The binder covers a patch of the ribosomal silencing factor RsfS, from Planctomycetota, where a sheet carrying aromatic and aliphatic side chains meets a short, leucine-rich helical stretch. An aspartate sits within the sheet, and loops line the rim. Across this surface lies a 67-residue minibinder, making contact through two helices and the loop between them.

Target sequence: MEYSAHDFAIKAAQIASELNCTDLVVLDLAGRSPATDFFVIGTGTSDRQMRTIADDIAEAGRKMGFGLFGRAGYEQGRWILLDFVTVVVHLFDSEYRQYYDLELLWGDAKKVDWEK

Starting binder: NKLEALERYESMIVDAYLSYSFTDERLEQYIQEFGYLYKKINPDLTKEEAIEIMRERVKEKIKEKLQ

Predicted starting complex, target first:
Amino acid sequence: MEYSAHDFAIKAAQIASELNCTDLVVLDLAGRSPATDFFVIGTGTSDRQMRTIADDIAEAGRKMGFGLFGRAGYEQGRWILLDFVTVVVHLFDSEYRQYYDLELLWGDAKKVDWEK
Amino acid sequence: NKLEALERYESMIVDAYLSYSFTDERLEQYIQEFGYLYKKINPDLTKEEAIEIMRERVKEKIKEKLQ
Repeated sequence: MEYSAHDFAIKAAQIASELNCTDLVVLDLAGRSPATDFFVIGTGTSDRQMRTIADDIAEAGRKMGFGLFGRAGYEQGRWILLDFVTVVVHLFDSEYRQYYDLELLWGDAKKVDWEK
Repeated sequence: NKLEALERYESMIVDAYLSYSFTDERLEQYIQEFGYLYKKINPDLTKEEAIEIMRERVKEKIKEKLQ
């Protein structure tokens, strides 16, 4: 079975939600970003929770055919970036989410309904 | 706040580039994205000017992190 990047972005948001990430947003960047097709952005409650979410998303990606191409911020646990090429996941603690407001940079992007 | 968010995003991508086997082509894709975002913040720039500014910033950030 072959999964689309859209399918994987939704799965990533669902994994994050199941592990209590909040303020989850999936952005469709088609026609806007030359680097990726989807962002998944969420707010975590601790560095350990965010690392666990990152690990679980990477494992689901491996099973769905989306290999982890790059990662940053994992050890610090305040802004974790996971690059799966066509999907990029951003996990922030609450303070960093509010301060950096990465979603605002992409305020013209369409939001994907990732629930059900 | 947008300029700081962009600068931090650049730093995160450079960390990924230096830590994992990011290809030069993937880094260039991100430089193009940074140029797109920088032009949105500074609309008087051309697309090409914004990309070149961001390419130079990324090069400097790589040098700083390799020291």

All structures and binding changes here come from computation, not measurement. Each step makes substitutions in the current lead, the best binder so far, beginning with the starting design.

## Step 1: Arg26Asn

The binder's Arg26, in helix 2, forms a salt bridge with target Asp83, hydrogen-bonds to the backbone of Ala35 and Val85, and rests against Phe69 and Val85. Arg26Asn is predicted to weaken the association and is dropped. Asparagine keeps only the Phe69 contact, probably lacking the reach and charge to tie the target's sheet and loops together.

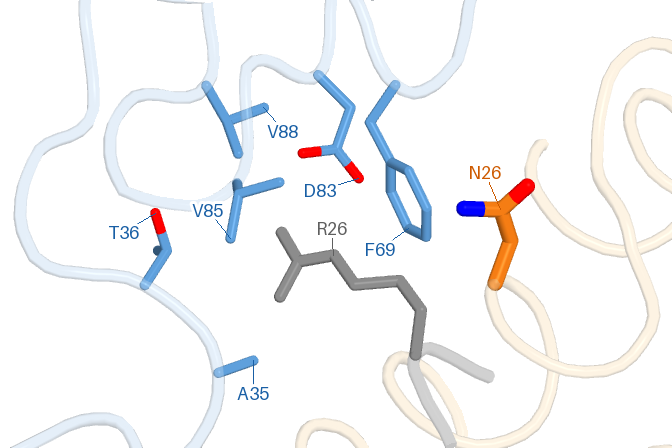
Arg26Asn, with the old side chain gray, the new one orange, and target residues, including Ala35, Phe69, Asp83 and Val85, blue. Each close-up shows one of several predicted models, with close polar atoms joined by dashes; the text follows the consensus of the predictions, so the two can differ.

## Step 2: Glu4Tyr and Ile13Phe

In binder helix 1, Glu4 hydrogen-bonds to target Tyr99, and Ile13 leans on target Leu81. The computed effect of Glu4Tyr with Ile13Phe is about neutral, so the current lead stands. Neither new ring finds a steady partner, suggesting that the original contacts contribute little.

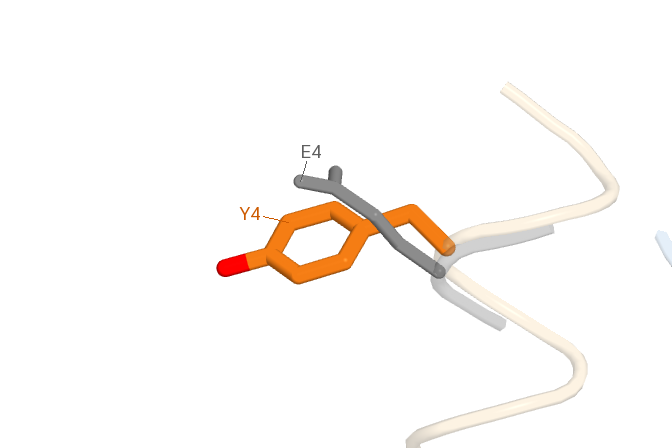
Glu4Tyr, with the old binder laid onto the new pose and no target residue near enough to draw.

## Step 3: Arg26Met and Leu37Glu

Arg26Met replaces the arginine paired with target Asp83, while Leu37Glu replaces a helix 2 leucine lying against target Leu105 and Trp106. Modelled with the target, this variant seems a far weaker binder and is discarded. It has no reliable placement to inspect. Losing a salt bridge and putting a charge against a greasy patch could each be costly.

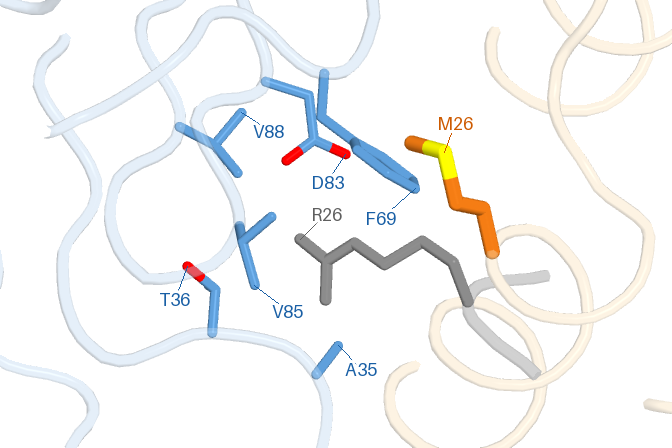
Arg26Met, shown with target residues including Phe69, Asp83 and Val85.

## Step 4: Tyr9Ile

The binder's Tyr9 extends from helix 1 to target Trp79, Leu81, His90 and Leu102. Relative to the current lead, Tyr9Ile greatly weakens the predicted association and is not kept. Isoleucine retains Trp79 and Leu102 and adds target Trp106, but loses Leu81 and His90. A short, branched side chain apparently cannot fill this space, however hydrophobic it is.

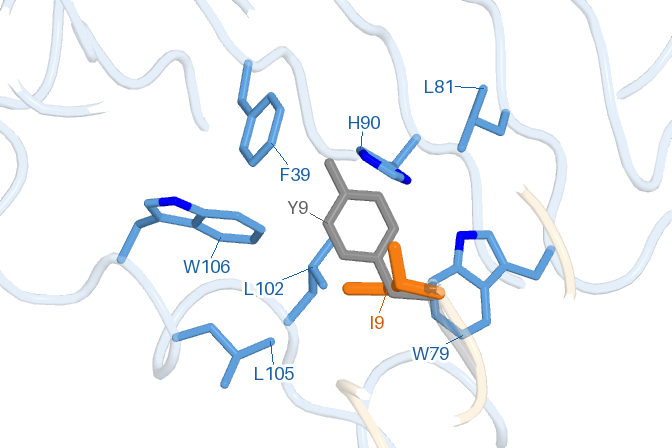
Tyr9Ile among target residues including Trp79, Leu81, His90 and Leu102.

## Step 5: Tyr9Arg and Met12Leu

Tyr9Arg replaces the same tyrosine, and Met12Leu changes its neighbour one turn along, which touches target Ala72, Trp79, Ile80 and Leu81. The predicted effect is roughly neutral, and the pair is set aside. Arg9 meets target Phe39 and Leu105 and hydrogen-bonds to His90, while Leu12 sits against target Trp79, Phe92 and Tyr100. Arginine's length may partly stand in for tyrosine, or the two substitutions may offset each other.

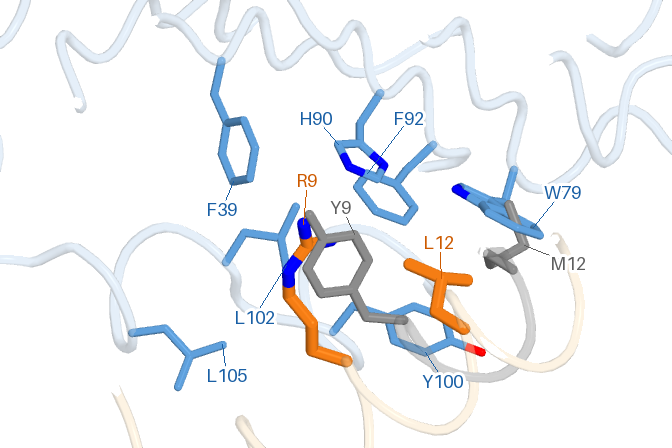
Tyr9Arg and Met12Leu, with target residues including Phe39, Trp79, His90 and Phe92.

## Step 6: Thr23Asn

Thr23, in the binder's loop, only grazes target Phe69. In the modelled complex, the Thr23Asn variant appears to bind more strongly, and it becomes the current lead. Asparagine makes no closer contact, but other parts of the binder shift. Met12 gains target Phe92 and Leu102, and Ser21 hydrogen-bonds to the backbone of target Arg71, while the binder's Tyr20 and Phe22 lose target Arg71 and Asp83, respectively. The benefit is probably indirect, perhaps through the loop's shape.

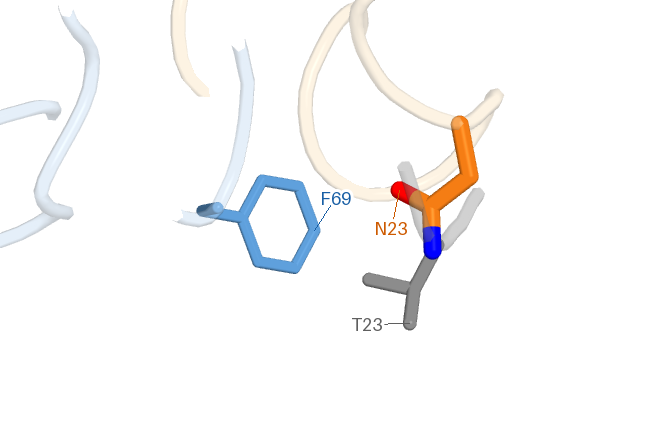
Thr23Asn beside target Phe69.

## Step 7: Ser19Pro

At the end of binder helix 1, Ser19 brushes target Ala72. Ser19Pro weakens the computed association and is dropped. Proline makes no lasting target contact, but there is little to lose here. More likely its ring, which restricts the backbone and removes an amide hydrogen, disturbs the helix end.

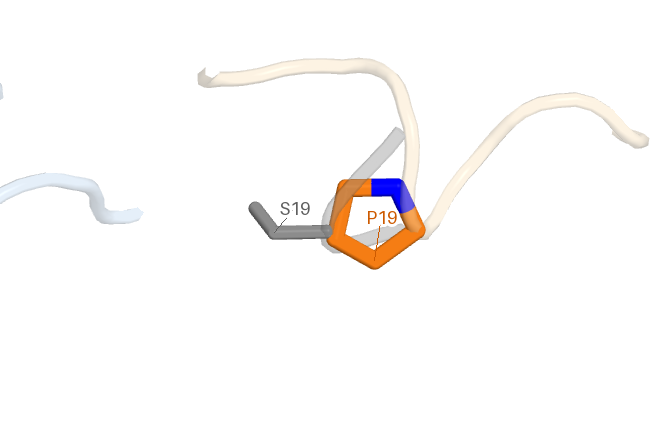
Ser19Pro, with the old binder overlaid on the new pose and no target residue within drawing range.

## Step 8: Ile13Arg

In the current lead, Ile13 only just reaches target Leu81. Ile13Arg is predicted to be strongly unfavorable for binding and is rejected. Yet arginine presses against Leu81 and forms a salt bridge with target Asp83. Meanwhile, binder Met12 and Ser21 lose the contacts gained in step 6. Since Asp83 already pairs with the binder's Arg26, a second arginine may disrupt more than it adds.

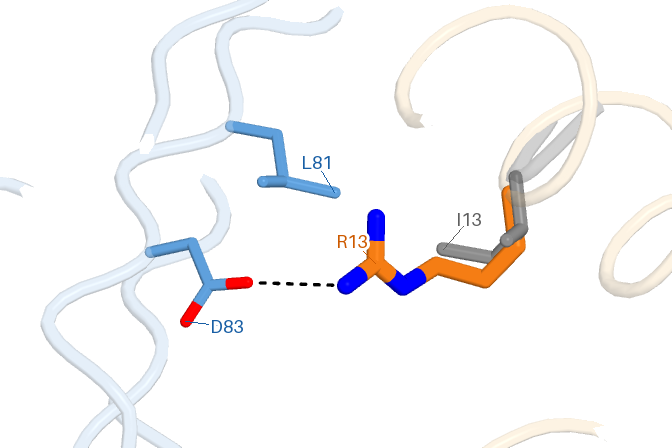
Ile13Arg with target Leu81 and Asp83.

## Step 9: Arg26Phe

Arg26Phe puts an aromatic ring where the binder's arginine bonds to target Asp83 and the backbone of Ala35 and Val85. The modelled variant looks much weaker as a binder, so arginine stays. The ring lies against target Phe69 and Asp83 but offers neither charge nor hydrogen bonds. As with asparagine, losing that polar network is the likely cost.

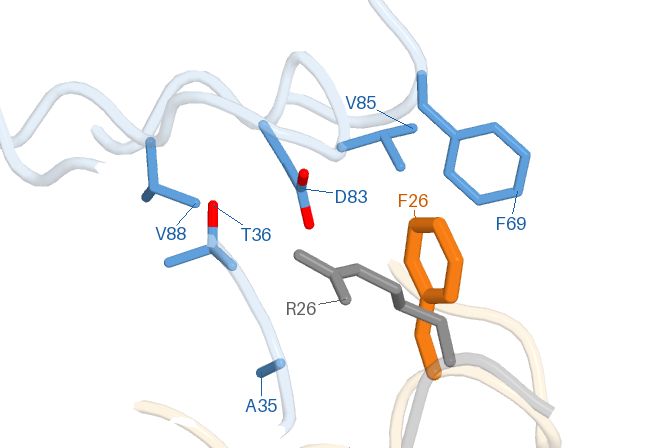
Arg26Phe amid target residues including Ala35, Phe69, Asp83 and Val85.

## Step 10: Met12Trp and Asn23Tyr

Binder Met12 now nestles among target Trp79, Phe92, Tyr100 and Leu102, while binder Asn23 skims target Phe69. Together, Met12Trp and Asn23Tyr sharply weaken the predicted association, and neither is kept. Tyr23 settles against Phe69, and Trp12 lies over target Ala72, Gly73, Trp79 and Leu81. Tryptophan may be too bulky for methionine's niche, though the loop substitution could also be responsible.

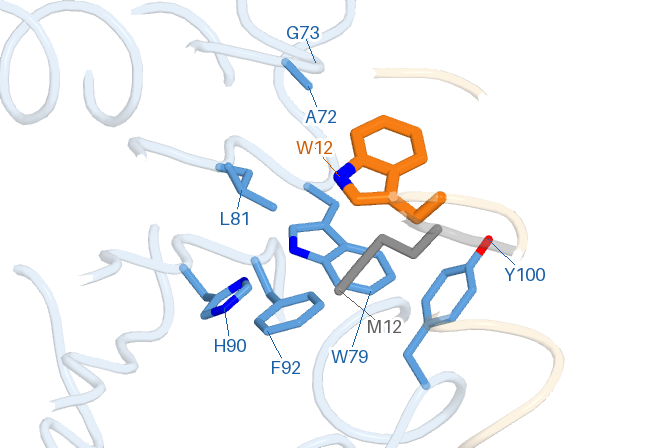
Met12Trp with target residues including Ala72, Trp79, Leu81 and Phe92.

## Step 11: Leu37Tyr

The binder's Leu37 rests on target Leu105 and Trp106. The computed effect of Leu37Tyr is highly unfavorable, so leucine remains. Tyrosine keeps both partners and even hydrogen-bonds to Trp106, so the contacts do not explain the result. A larger, more polar side chain may simply fit this hydrophobic spot poorly.

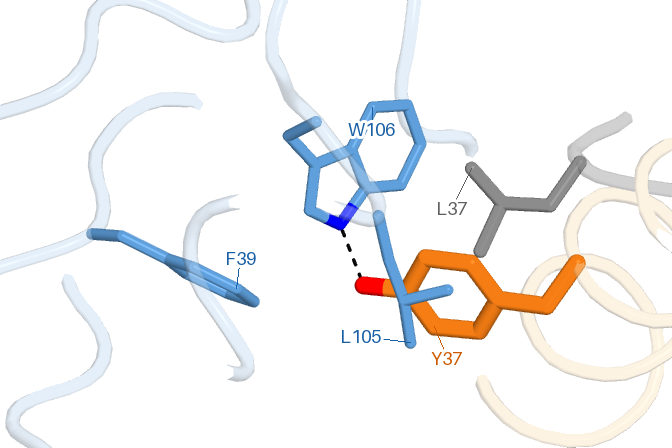
Leu37Tyr with target Phe39, Leu105 and Trp106.

## Step 12: Ser21Leu

From the binder's loop, Ser21 hydrogen-bonds to the backbone of target Arg71. Modelled in the complex, Ser21Leu seems to give a weaker binder and is dropped. Leucine touches target Arg71 and Ala72 without that bond, and binder Met12 loses target Leu102. Exposed backbone probably suits a small polar partner better than a greasy one.

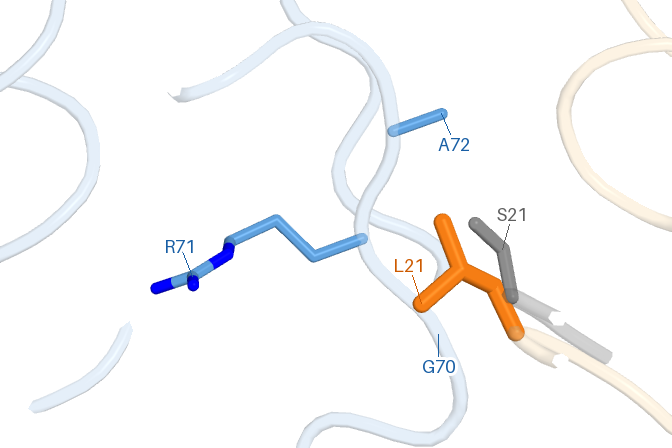
Ser21Leu alongside target Gly70, Arg71 and Ala72.

## Step 13: Met12Leu

Met12Leu now comes alone, replacing the methionine that contacts target Trp79, Phe92, Tyr100 and Leu102. It strengthens the predicted association and joins Thr23Asn in the current lead. Leucine gives up Leu102 but keeps the aromatic partners, and binder Tyr9 gains target Phe39. Being compact and less flexible than methionine, leucine may fit the aromatic cluster at lower cost while letting the tyrosine settle.

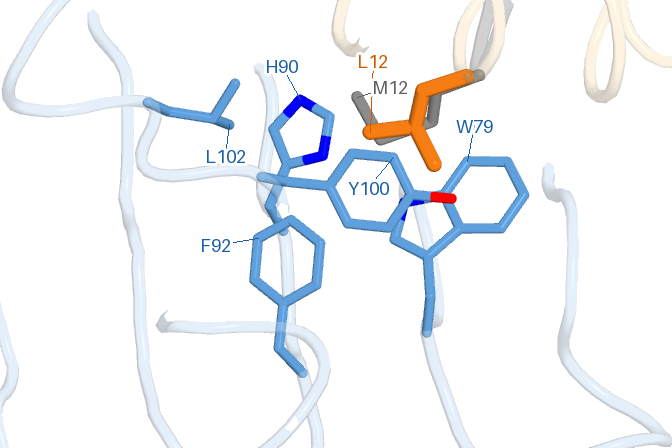
Met12Leu among target residues including Trp79, Phe92 and Tyr100.

## Step 14: Tyr9Leu and Glu33Lys

Binder Tyr9 now touches target Phe39, Leu102 and Leu105. In helix 2, Glu33 hydrogen-bonds to target Ser33 and lies against Pro34, Ala35 and Trp106. Tyr9Leu with Glu33Lys is predicted to be very unfavorable for binding and is discarded. No trustworthy arrangement of the complex emerges. The shorter side chain, the reversed charge or both could be to blame.

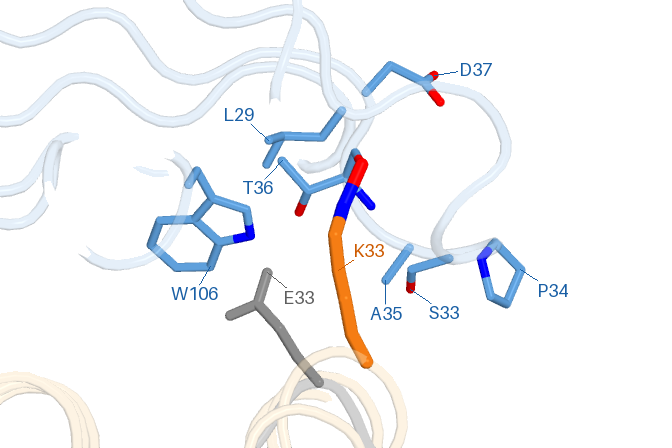
Glu33Lys, shown with target residues including Ser33, Pro34, Ala35 and Trp106.

## Step 15: Gln29Met

Gln29, in binder helix 2, touches target Ala35. The modelled Gln29Met variant seems no different as a binder, and glutamine stays. Methionine keeps Ala35 and adds target Pro34, but extra contact on this rim apparently counts for little.

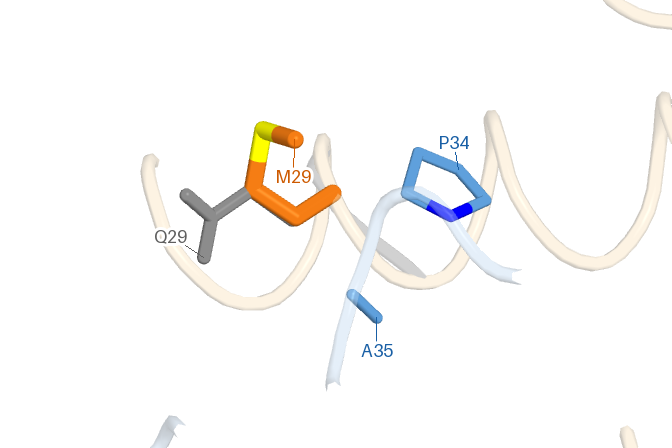
Gln29Met next to target Pro34 and Ala35.

## Step 16: Leu6Val and Tyr9Arg

In binder helix 1, Leu6 lightly touches target Leu105, and Tyr9 sits against target Phe39, Leu102 and Leu105. Leu6Val with Tyr9Arg greatly weakens the computed association and is rejected. Val6 makes firmer contact with Leu105, while Arg9 again hydrogen-bonds to target His90 but misses Leu102. With Leu12 already present, this hints that Met12Leu masks a cost of arginine in step 5, although valine's share is unknown.

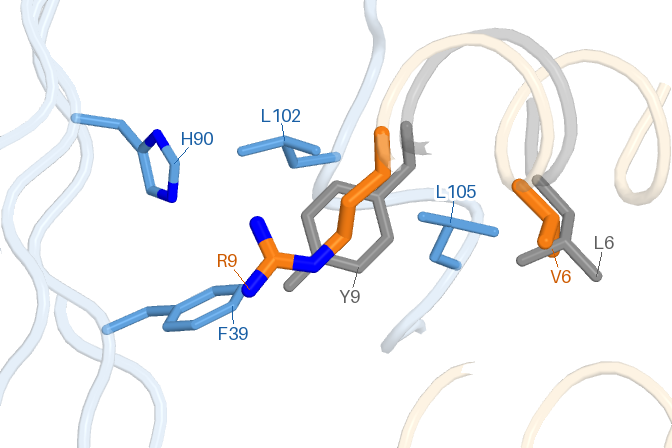
Tyr9Arg and Leu6Val with target Phe39, His90, Leu102 and Leu105.

## Step 17: Ala5Leu and Tyr36Val

The binder's Ala5, in helix 1, touches target Leu105, and its Tyr36, in helix 2, lies against target Arg32 and Trp106. The predicted effect of Ala5Leu with Tyr36Val is favorable, and both enter the current lead. Leu5 spreads across target Asp101, Leu104 and Leu105, as binder Lys2 loses Leu104. Val36 trades tyrosine's partners for target Pro34. Better coverage of the target's leucines is a plausible reason, but neither substitution is tested alone.

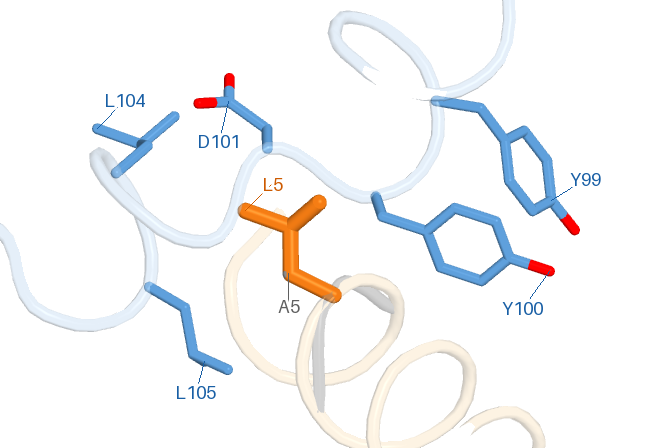
Ala5Leu with target residues including Asp101, Leu104 and Leu105.

## Step 18: Ile13Val and Glu33Arg

Ile13Val trims a side chain that skims target Leu81, and Glu33Arg reverses the charge of the glutamate bonded to target Ser33. In the model, the variant appears a far weaker binder and is not kept. Val13 remains marginal. Arg33 hydrogen-bonds to target Ser33 and Thr36 and touches Phe39 and Trp106, but leaves Pro34 and Ala35. Binder Leu5 also loses target Asp101 and Leu104. The charge reversal is the likelier cause, though it is not isolated.

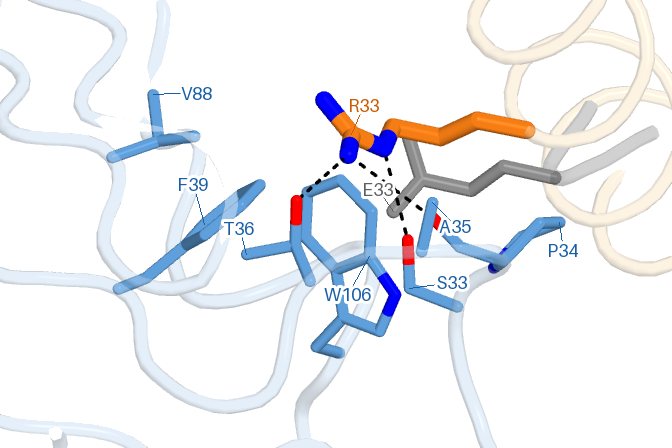
Glu33Arg with target residues including Ser33, Thr36, Phe39 and Trp106.

## What this surface wants

The best design is the lead from step 17, carrying Ala5Leu, Met12Leu, Thr23Asn and Tyr36Val. Its interface is confidently modelled, and it is predicted to bind far better than the starting design.

Final binder: NKLELLERYESLIVDAYLSYSFNDERLEQYIQEFGVLYKKINPDLTKEEAIEIMRERVKEKIKEKLQ

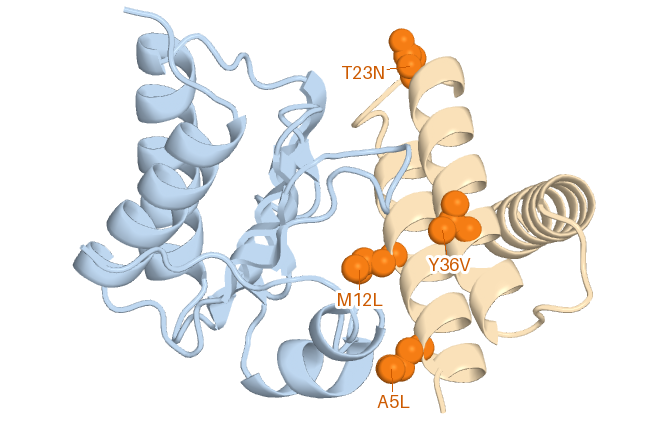
The whole final complex, with the target pale blue, the binder pale orange and side chains that differ from the start as orange spheres.

On binder helix 1, the predictions favor well-fitted packing: tyrosine at position 9 against target Phe39, Leu102 and Leu105, and leucine at 12 against target Trp79, Phe92 and Tyr100. Leucine at 5 and valine at 36, on helix 2, are favored as a pair. In the binder's loop, small polar residues fare best, with Ser21 bonding to the target's backbone and Asn23 probably helping indirectly.

On binder helix 2, the predictions favor Arg26 for target Asp83 and the nearby backbone, and Leu37 for target Leu105 and Trp106. They also support keeping binder Glu33 beside target Ser33, though that evidence comes only from paired substitutions. Binder positions 4 and 29 look more tolerant.

The predictions argue against shortening binder Tyr9, replacing Arg26, putting bulk or charge at 37, introducing proline at 19, or placing a positive charge at 13 and probably 33. On this surface, a new hydrogen bond or salt bridge is not by itself expected to improve binding, especially when it comes at the expense of existing packing.